# Designing a miniprotein binder for a *Xanthomonas* DUF4189 protein

The target is a DUF4189 domain-containing protein from *Xanthomonas euvesicatoria*.

Target sequence: MPAPRPTGKWLKTWGAIASDGGDNLGVAKGKLKKSDAQEEALSKCKPVSGKDCQIDFVYKNQCAVIAEPHKSGSAVSGVLSYTGGPTVDVASSDALANCSKYNQSADCRVIYKACSEPYFQKY

Starting binder sequence: VNKEKKLKLFKEGNFTVLLLKRKSGIYKIEVDFGDRWTVFIPRGYSKKEAEKLMEELIKEYREKDKKYRQ

The predicted pose of the binder on its target:
């Protein structure tokens, strides 16, 4: 059990997800500034894609999940859903429900999950 | 700079649905409802298919908004 530390404070952090509209993702989390999360996500997307990378999702002090439709064990064309939540379990449940609803009840899978945890800043 | 083009915006009660098109031609729908943010990426959809999805989302969130206000 952690003891209180009088020499610092907990700061909420940002995460971001970028993609090229295809299968290539760039991700960032744990950033103190929103713009830093966006810049890192884009910088990680561009080298693997070589295409038009854009920010698809930004989140703060929470978890983010991407759900993707699958059929017969393979990813299919359809509607990906990006959902935030207080925990991975909550965000996953919501993302999977959205994915199932808008993909004719395809076999939906979580393909990305992350949380933007608080950062301890010393005084 | 590759900017997303805003195609349609719908606002009602406590929710907003925004249809966007990336320069690559792929669509995106952003839904803001209360303090929740959800993004849908309809890969492989035509404009008409993306607009139909937007209509379905509007209907769903209109119902969610009614329950939220009760």

All structures and binding effects described here are predicted by computation rather than measured.

## 1. Design R36N+F40L

R36N+F40L in the binder leaves predicted binding essentially as it is. Unlike arginine, Asn36 reaches neither the target's Asp94 nor its Gly84 backbone. Leu40 keeps phenylalanine's contacts with target Val79, Ser81 and Tyr102 but loses Asn98. These losses seem affordable, and the starting binder remains the baseline.

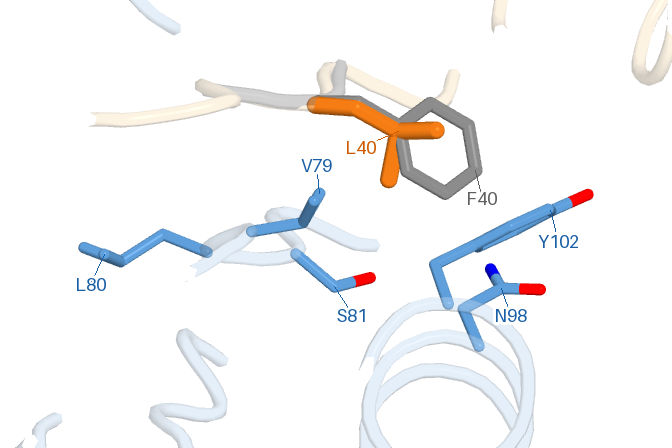
F40L near target Val79, Ser81, Asn98 and Tyr102, with the old side chain gray, the new one orange and target residues blue. These views use one predicted model apiece and draw its polar contacts as dashes; the description keeps to bonds found in a majority of the models.

## 2. Design E4D+I41T+R43M

This variant's predicted affinity sinks far below the baseline. Binder Asp4 only grazes target Gln54, and Met43 gives up arginine's salt bridges to target Asp23 and Glu68. On the binder's fourth strand, Thr41 still pairs with the target's Leu80 backbone, but the smaller, polar side chain loses isoleucine's contact with Tyr82. The individual costs cannot be separated.

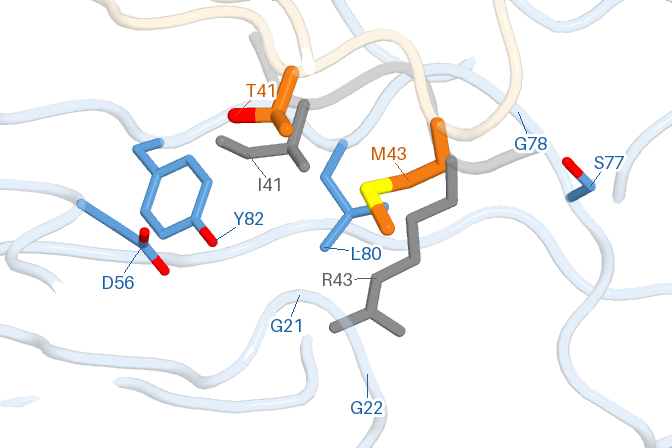
R43M and I41T near target Gly21, Gly78, Leu80 and Tyr82.

## 3. Design R36E+Y45E

Against the baseline, R36E+Y45E is predicted to leave binding about unchanged. Binder Glu45, in a loop, touches target Gly78 but loses tyrosine's contact with Val79. Glu36 finds no lasting partner, again suggesting that the salt bridge to target Asp94 is dispensable.

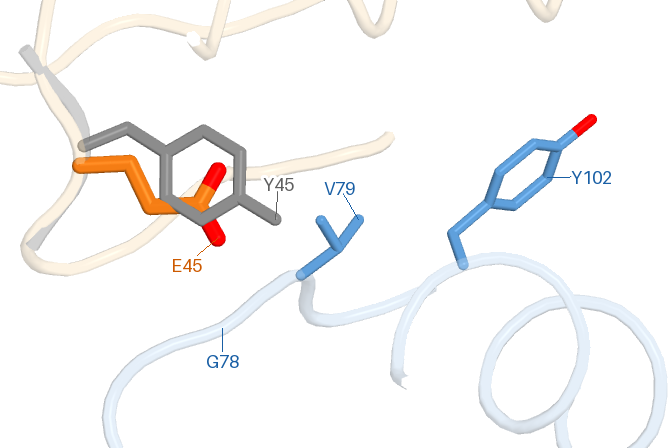
Y45E near target Gly78, Val79 and Tyr102.

## 4. Design R22K+I41P

With R22K+I41P, predicted binding drops sharply. The complex cannot be modelled reliably, so the new contacts are unknown. Binder Arg22 had formed a salt bridge with target Asp56, which lysine could in principle keep. Proline, however, lacks a backbone NH and fits strands poorly, so Pro41 plausibly disrupts pairing with target Leu80.

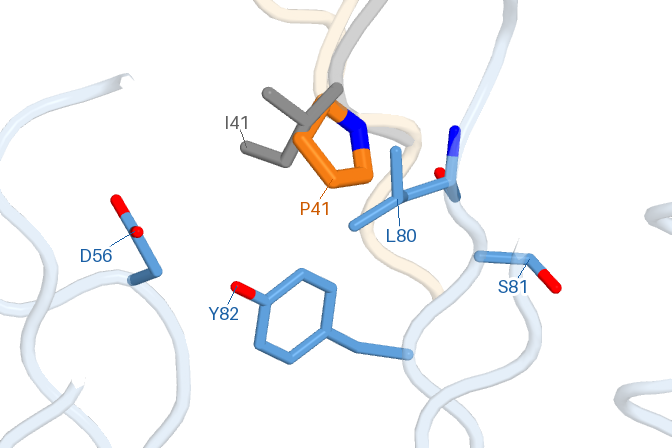
I41P laid onto the baseline's pose, near target Leu80, Ser81 and Tyr82.

## 5. Design E4T+I26T+E56D

For this variant, the modelled interface binds much as before. Binder Thr4 removes a negative charge near target Asp56 but also loses contact with Gln54. Thr26 leaves target Gly21, and the binder's helical position 56 only brushes target Tyr102 with either acid.

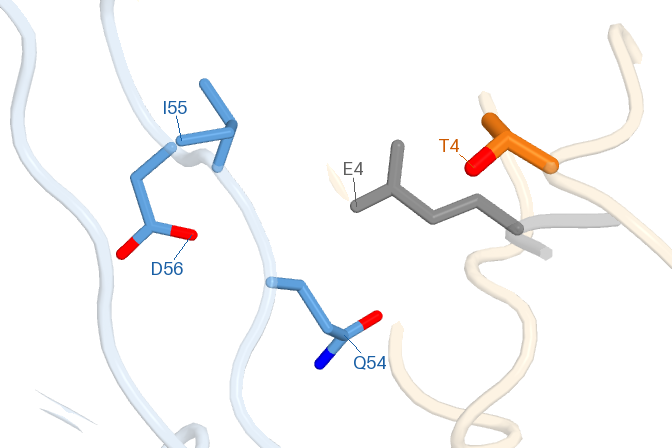
E4T near target Gln54, Ile55 and Asp56.

## 6. Design I26T+V39I

I26T+V39I weakens predicted binding. Binder Thr26 again loses target Gly21, while Ile39 retains valine's contacts with target Phe57 and Tyr82 and its backbone pairing. Because I26T was tolerated in design 5, V39I is the likelier cause. The extra methyl group may fit poorly, although the contacts show no such defect.

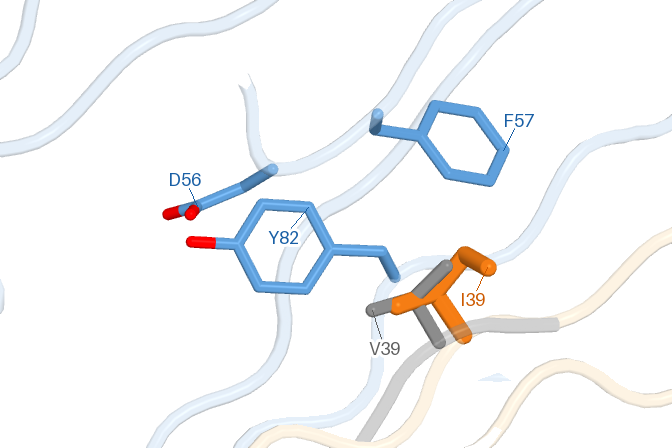
V39I near target Asp56, Phe57 and Tyr82.

## 7. Design L53I+E56R

The L53I+E56R variant's predicted affinity stays roughly level with the baseline. In the binder's helix, Ile53 covers target Val79 and Tyr102 as leucine did. Arg56 reaches Tyr102 and hydrogen-bonds to the target's Lys101 backbone, but binder Glu60 loses its packing against Tyr102, possibly offsetting the gain.

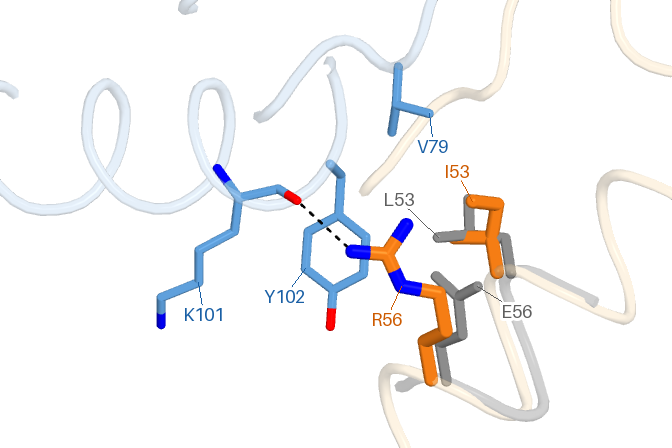
L53I and E56R near target Val79, Lys101 and Tyr102.

## 8. Design E4Q+W37Y

E4Q+W37Y is predicted to make a better binder, and it becomes the baseline. Binder Gln4 sheds the negative charge near target Asp56 and adds a hydrogen bond to the Ile55 backbone. Tyr37 rests against target Phe57, as the larger tryptophan did, and binder Lys3, Ser24 and Lys28 gain hydrogen bonds. Either edit could be responsible, though charge removal brought no gain in design 5.

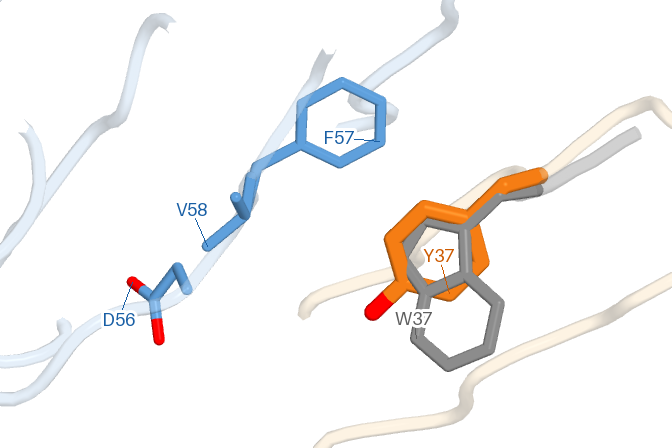
W37Y near target Asp56, Phe57 and Val58.

## 9. Design K28Y+V39D

With K28Y+V39D, predicted binding falls steeply. Binder Tyr28 loses lysine's hydrogen bonds to the backbone of target Ile55 and Asp56. Asp39 keeps its backbone pairing with target Tyr82 but no longer packs against it, and brings a charge beside Phe57, where a nonpolar group probably fits better.

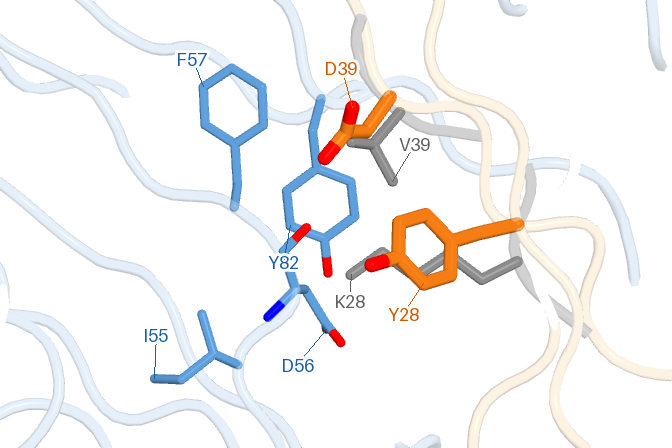
V39D and K28Y near target Ile55, Asp56, Phe57 and Tyr82.

## 10. Design Q4F+R43I

For Q4F+R43I, the interface is computed to bind about as well as the baseline. Binder Phe4 touches target Gln54 without bonding to Ile55. Ile43 forfeits the salt bridges to target Asp23 and Glu68 but keeps the backbone pairing with Gly78. Those salt bridges therefore appear optional.

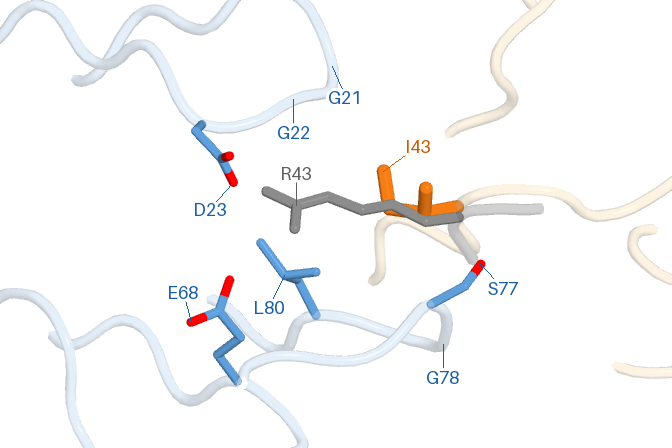
R43I near target Gly21, Asp23, Glu68 and Gly78.

## 11. Design V39K+L57M

V39K+L57M greatly weakens predicted binding. Binder Met57 meets target Tyr102 as leucine did. Lys39 reaches the target's Asp56 backbone but abandons valine's packing against Tyr82. As with aspartate, a charged side chain seems a poor replacement for valine between the target's aromatic residues.

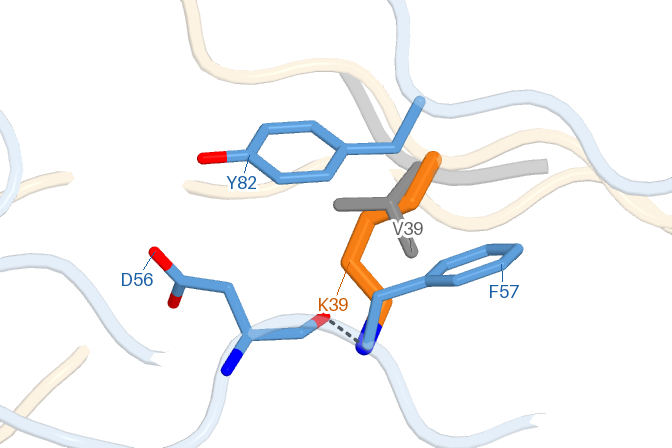
V39K near target Asp56, Phe57 and Tyr82.

## 12. Design Q4E+E56I

This variant's computed affinity stays close to the baseline. Binder Ile56 adds packing against target Tyr102, while the restored Glu4 loses the hydrogen bond to target Ile55. Unless these effects cancel, the result hints that Tyr37 contributed more than Gln4 in design 8.

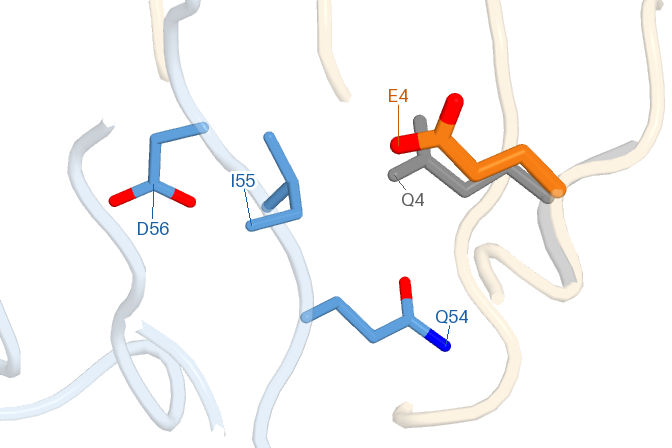
Q4E near target Gln54, Ile55 and Asp56.

## 13. Design K28R+E56K

K28R+E56K is predicted to give a poorer binder. Binder Arg28 forms a salt bridge with target Asp56 but loses lysine's hydrogen bond to the Ile55 backbone. Binder Lys56 hardly meets target Tyr102. Since binder position 56 has tolerated varied side chains, the bulkier Arg28 is the likelier cause, despite its conserved charge.

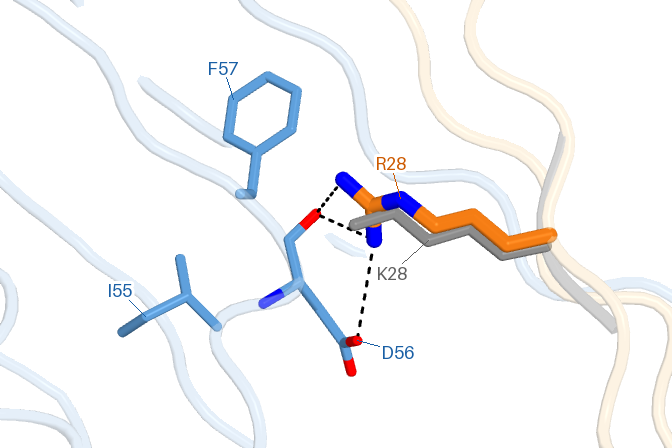
K28R near target Ile55, Asp56 and Phe57.

## 14. Design F40Y+R43T+L53I

With these edits, predicted binding hardly moves. Binder Tyr40 keeps the aromatic packing and adds a hydrogen bond to target Asn98, while Ile53 loses target Val79. Thr43 trades arginine's salt bridges for a backbone hydrogen bond to target Ser77 and, like isoleucine, preserves the pairing with Gly78.

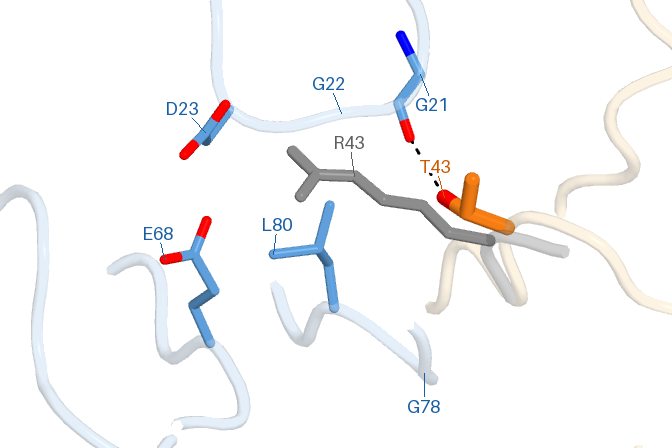
R43T near target Gly21, Asp23, Glu68 and Gly78.

## 15. Design K28H+I41H

For K28H+I41H, the modelled interface binds far worse. The binder shifts position, and neither histidine holds a contact with the target. Lys28's bonds to target Ile55 and Asp56 disappear, as do Ile41's pairing with target Leu80 and packing against Tyr82. One or both positions probably help anchor the binder.

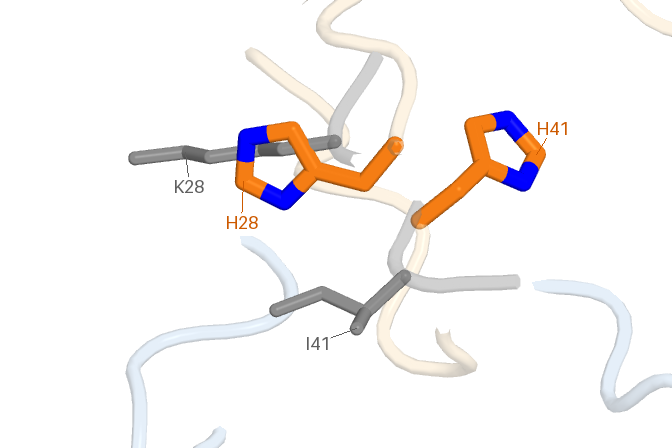
I41H and K28H, with the baseline binder laid onto the new pose and no target residue close enough to draw.

## 16. Design K3V+R43F

K3V+R43F lowers predicted binding. Binder Val3 rests against target Gln54 in place of a backbone hydrogen bond. Phe43 loses arginine's salt bridges, but so did the tolerated isoleucine and threonine, and its contacts match isoleucine's. Those β-branched residues may suit the strand better, or Val3 may be responsible.

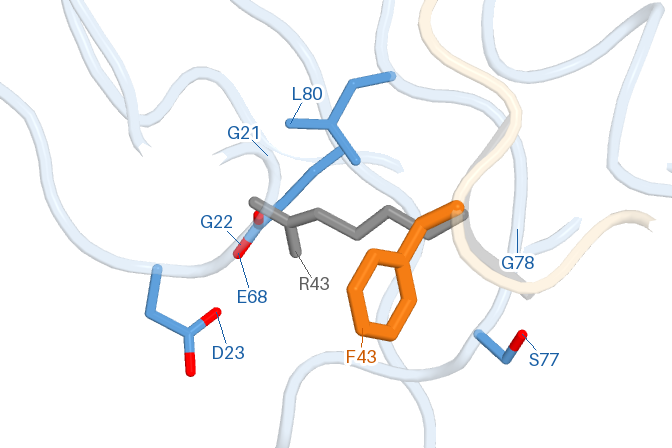
R43F near target Gly21, Asp23, Glu68 and Gly78.

## 17. Design I41L+R43M+L57F

This variant's predicted affinity falls below the baseline. Binder Leu41 retains its interactions with target Leu80 and Tyr82, Phe57 still meets target Tyr102, and Met43 loses the salt bridges. The contacts offer no clear explanation, though replacing β-branched Ile41 may make the strand less favorable.

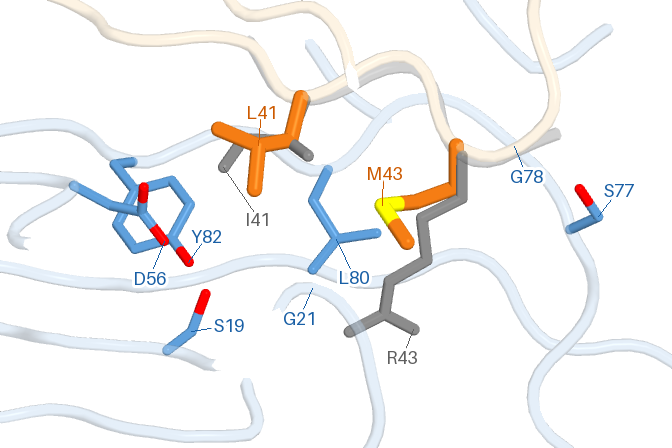
R43M and I41L near target Gly21, Asp56, Leu80 and Tyr82.

## 18. Design R22M+K23P+E60D

R22M+K23P+E60D is predicted to improve the binder, and it becomes the baseline. Binder Met22 gives up arginine's salt bridges to target Asp52 and Asp56 but stays against Gln54. Pro23 now also packs against target Gln54, and binder Ser24 hydrogen-bonds to it, perhaps because proline stiffens the loop. Asp60 preserves the salt bridge to target Lys101 and the hydrogen bond to Tyr102. No edit can be credited alone.

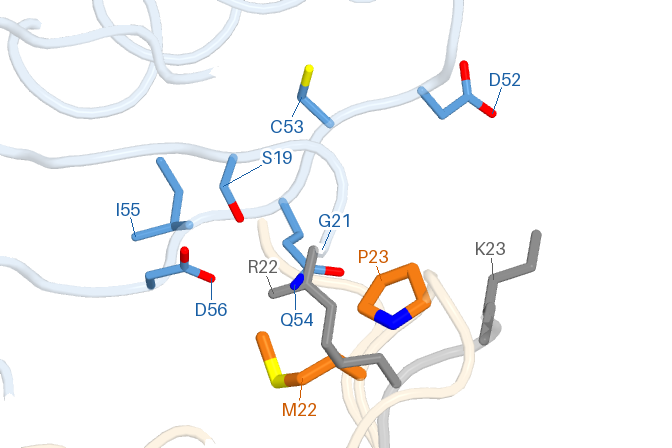
R22M and K23P near target Asp52, Gln54 and Asp56.

## What the predictions favor

Design 18 is the best overall, carrying E4Q+W37Y+R22M+K23P+E60D relative to the start.

Final binder sequence: VNKQKKLKLFKEGNFTVLLLKMPSGIYKIEVDFGDRYTVFIPRGYSKKEAEKLMEELIKDYREKDKKYRQ

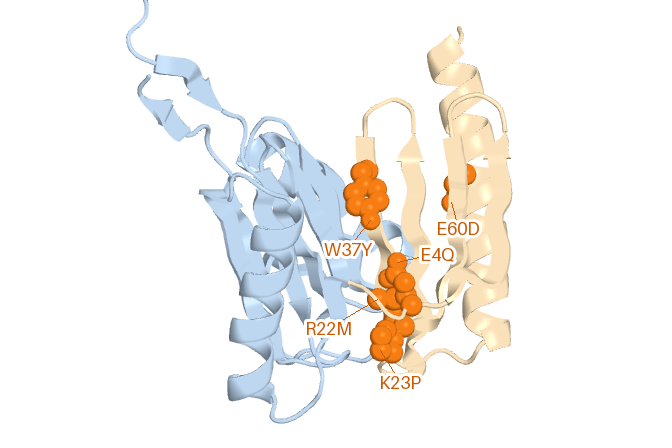
The final complex, with the target pale blue, the binder pale orange and side chains that differ from the start as orange spheres.

The predictions favor a binder strand whose positions 39, 41 and 43 pair with the backbone of target Tyr82, Leu80 and Gly78. Binder Val39 and Ile41 supply compact, nonpolar side chains against Tyr82, while Lys28 bonds to the backbone of target Ile55 and Asp56. Every design altering Val39, Ile41 or Lys28 fares worse, even with conservative replacements, although each also carries other edits.

Around this core, the favored binder places Tyr37 against target Phe57 and the Met22–Pro23–Ser24 segment against target Gln54. Hydrophobic side chains at binder positions 40, 53 and 57 cover target Tyr102, and an acid at 60 meets target Lys101. Binder positions 4, 36 and 56 appear permissive, and 43 accepts arginine, isoleucine or threonine, so its salt bridges seem to matter less than the strand's fit.

The changes to avoid are charge at binder position 39, proline or polar residues at 41, bulkier replacements for Lys28 and, less certainly, methionine or phenylalanine at 43.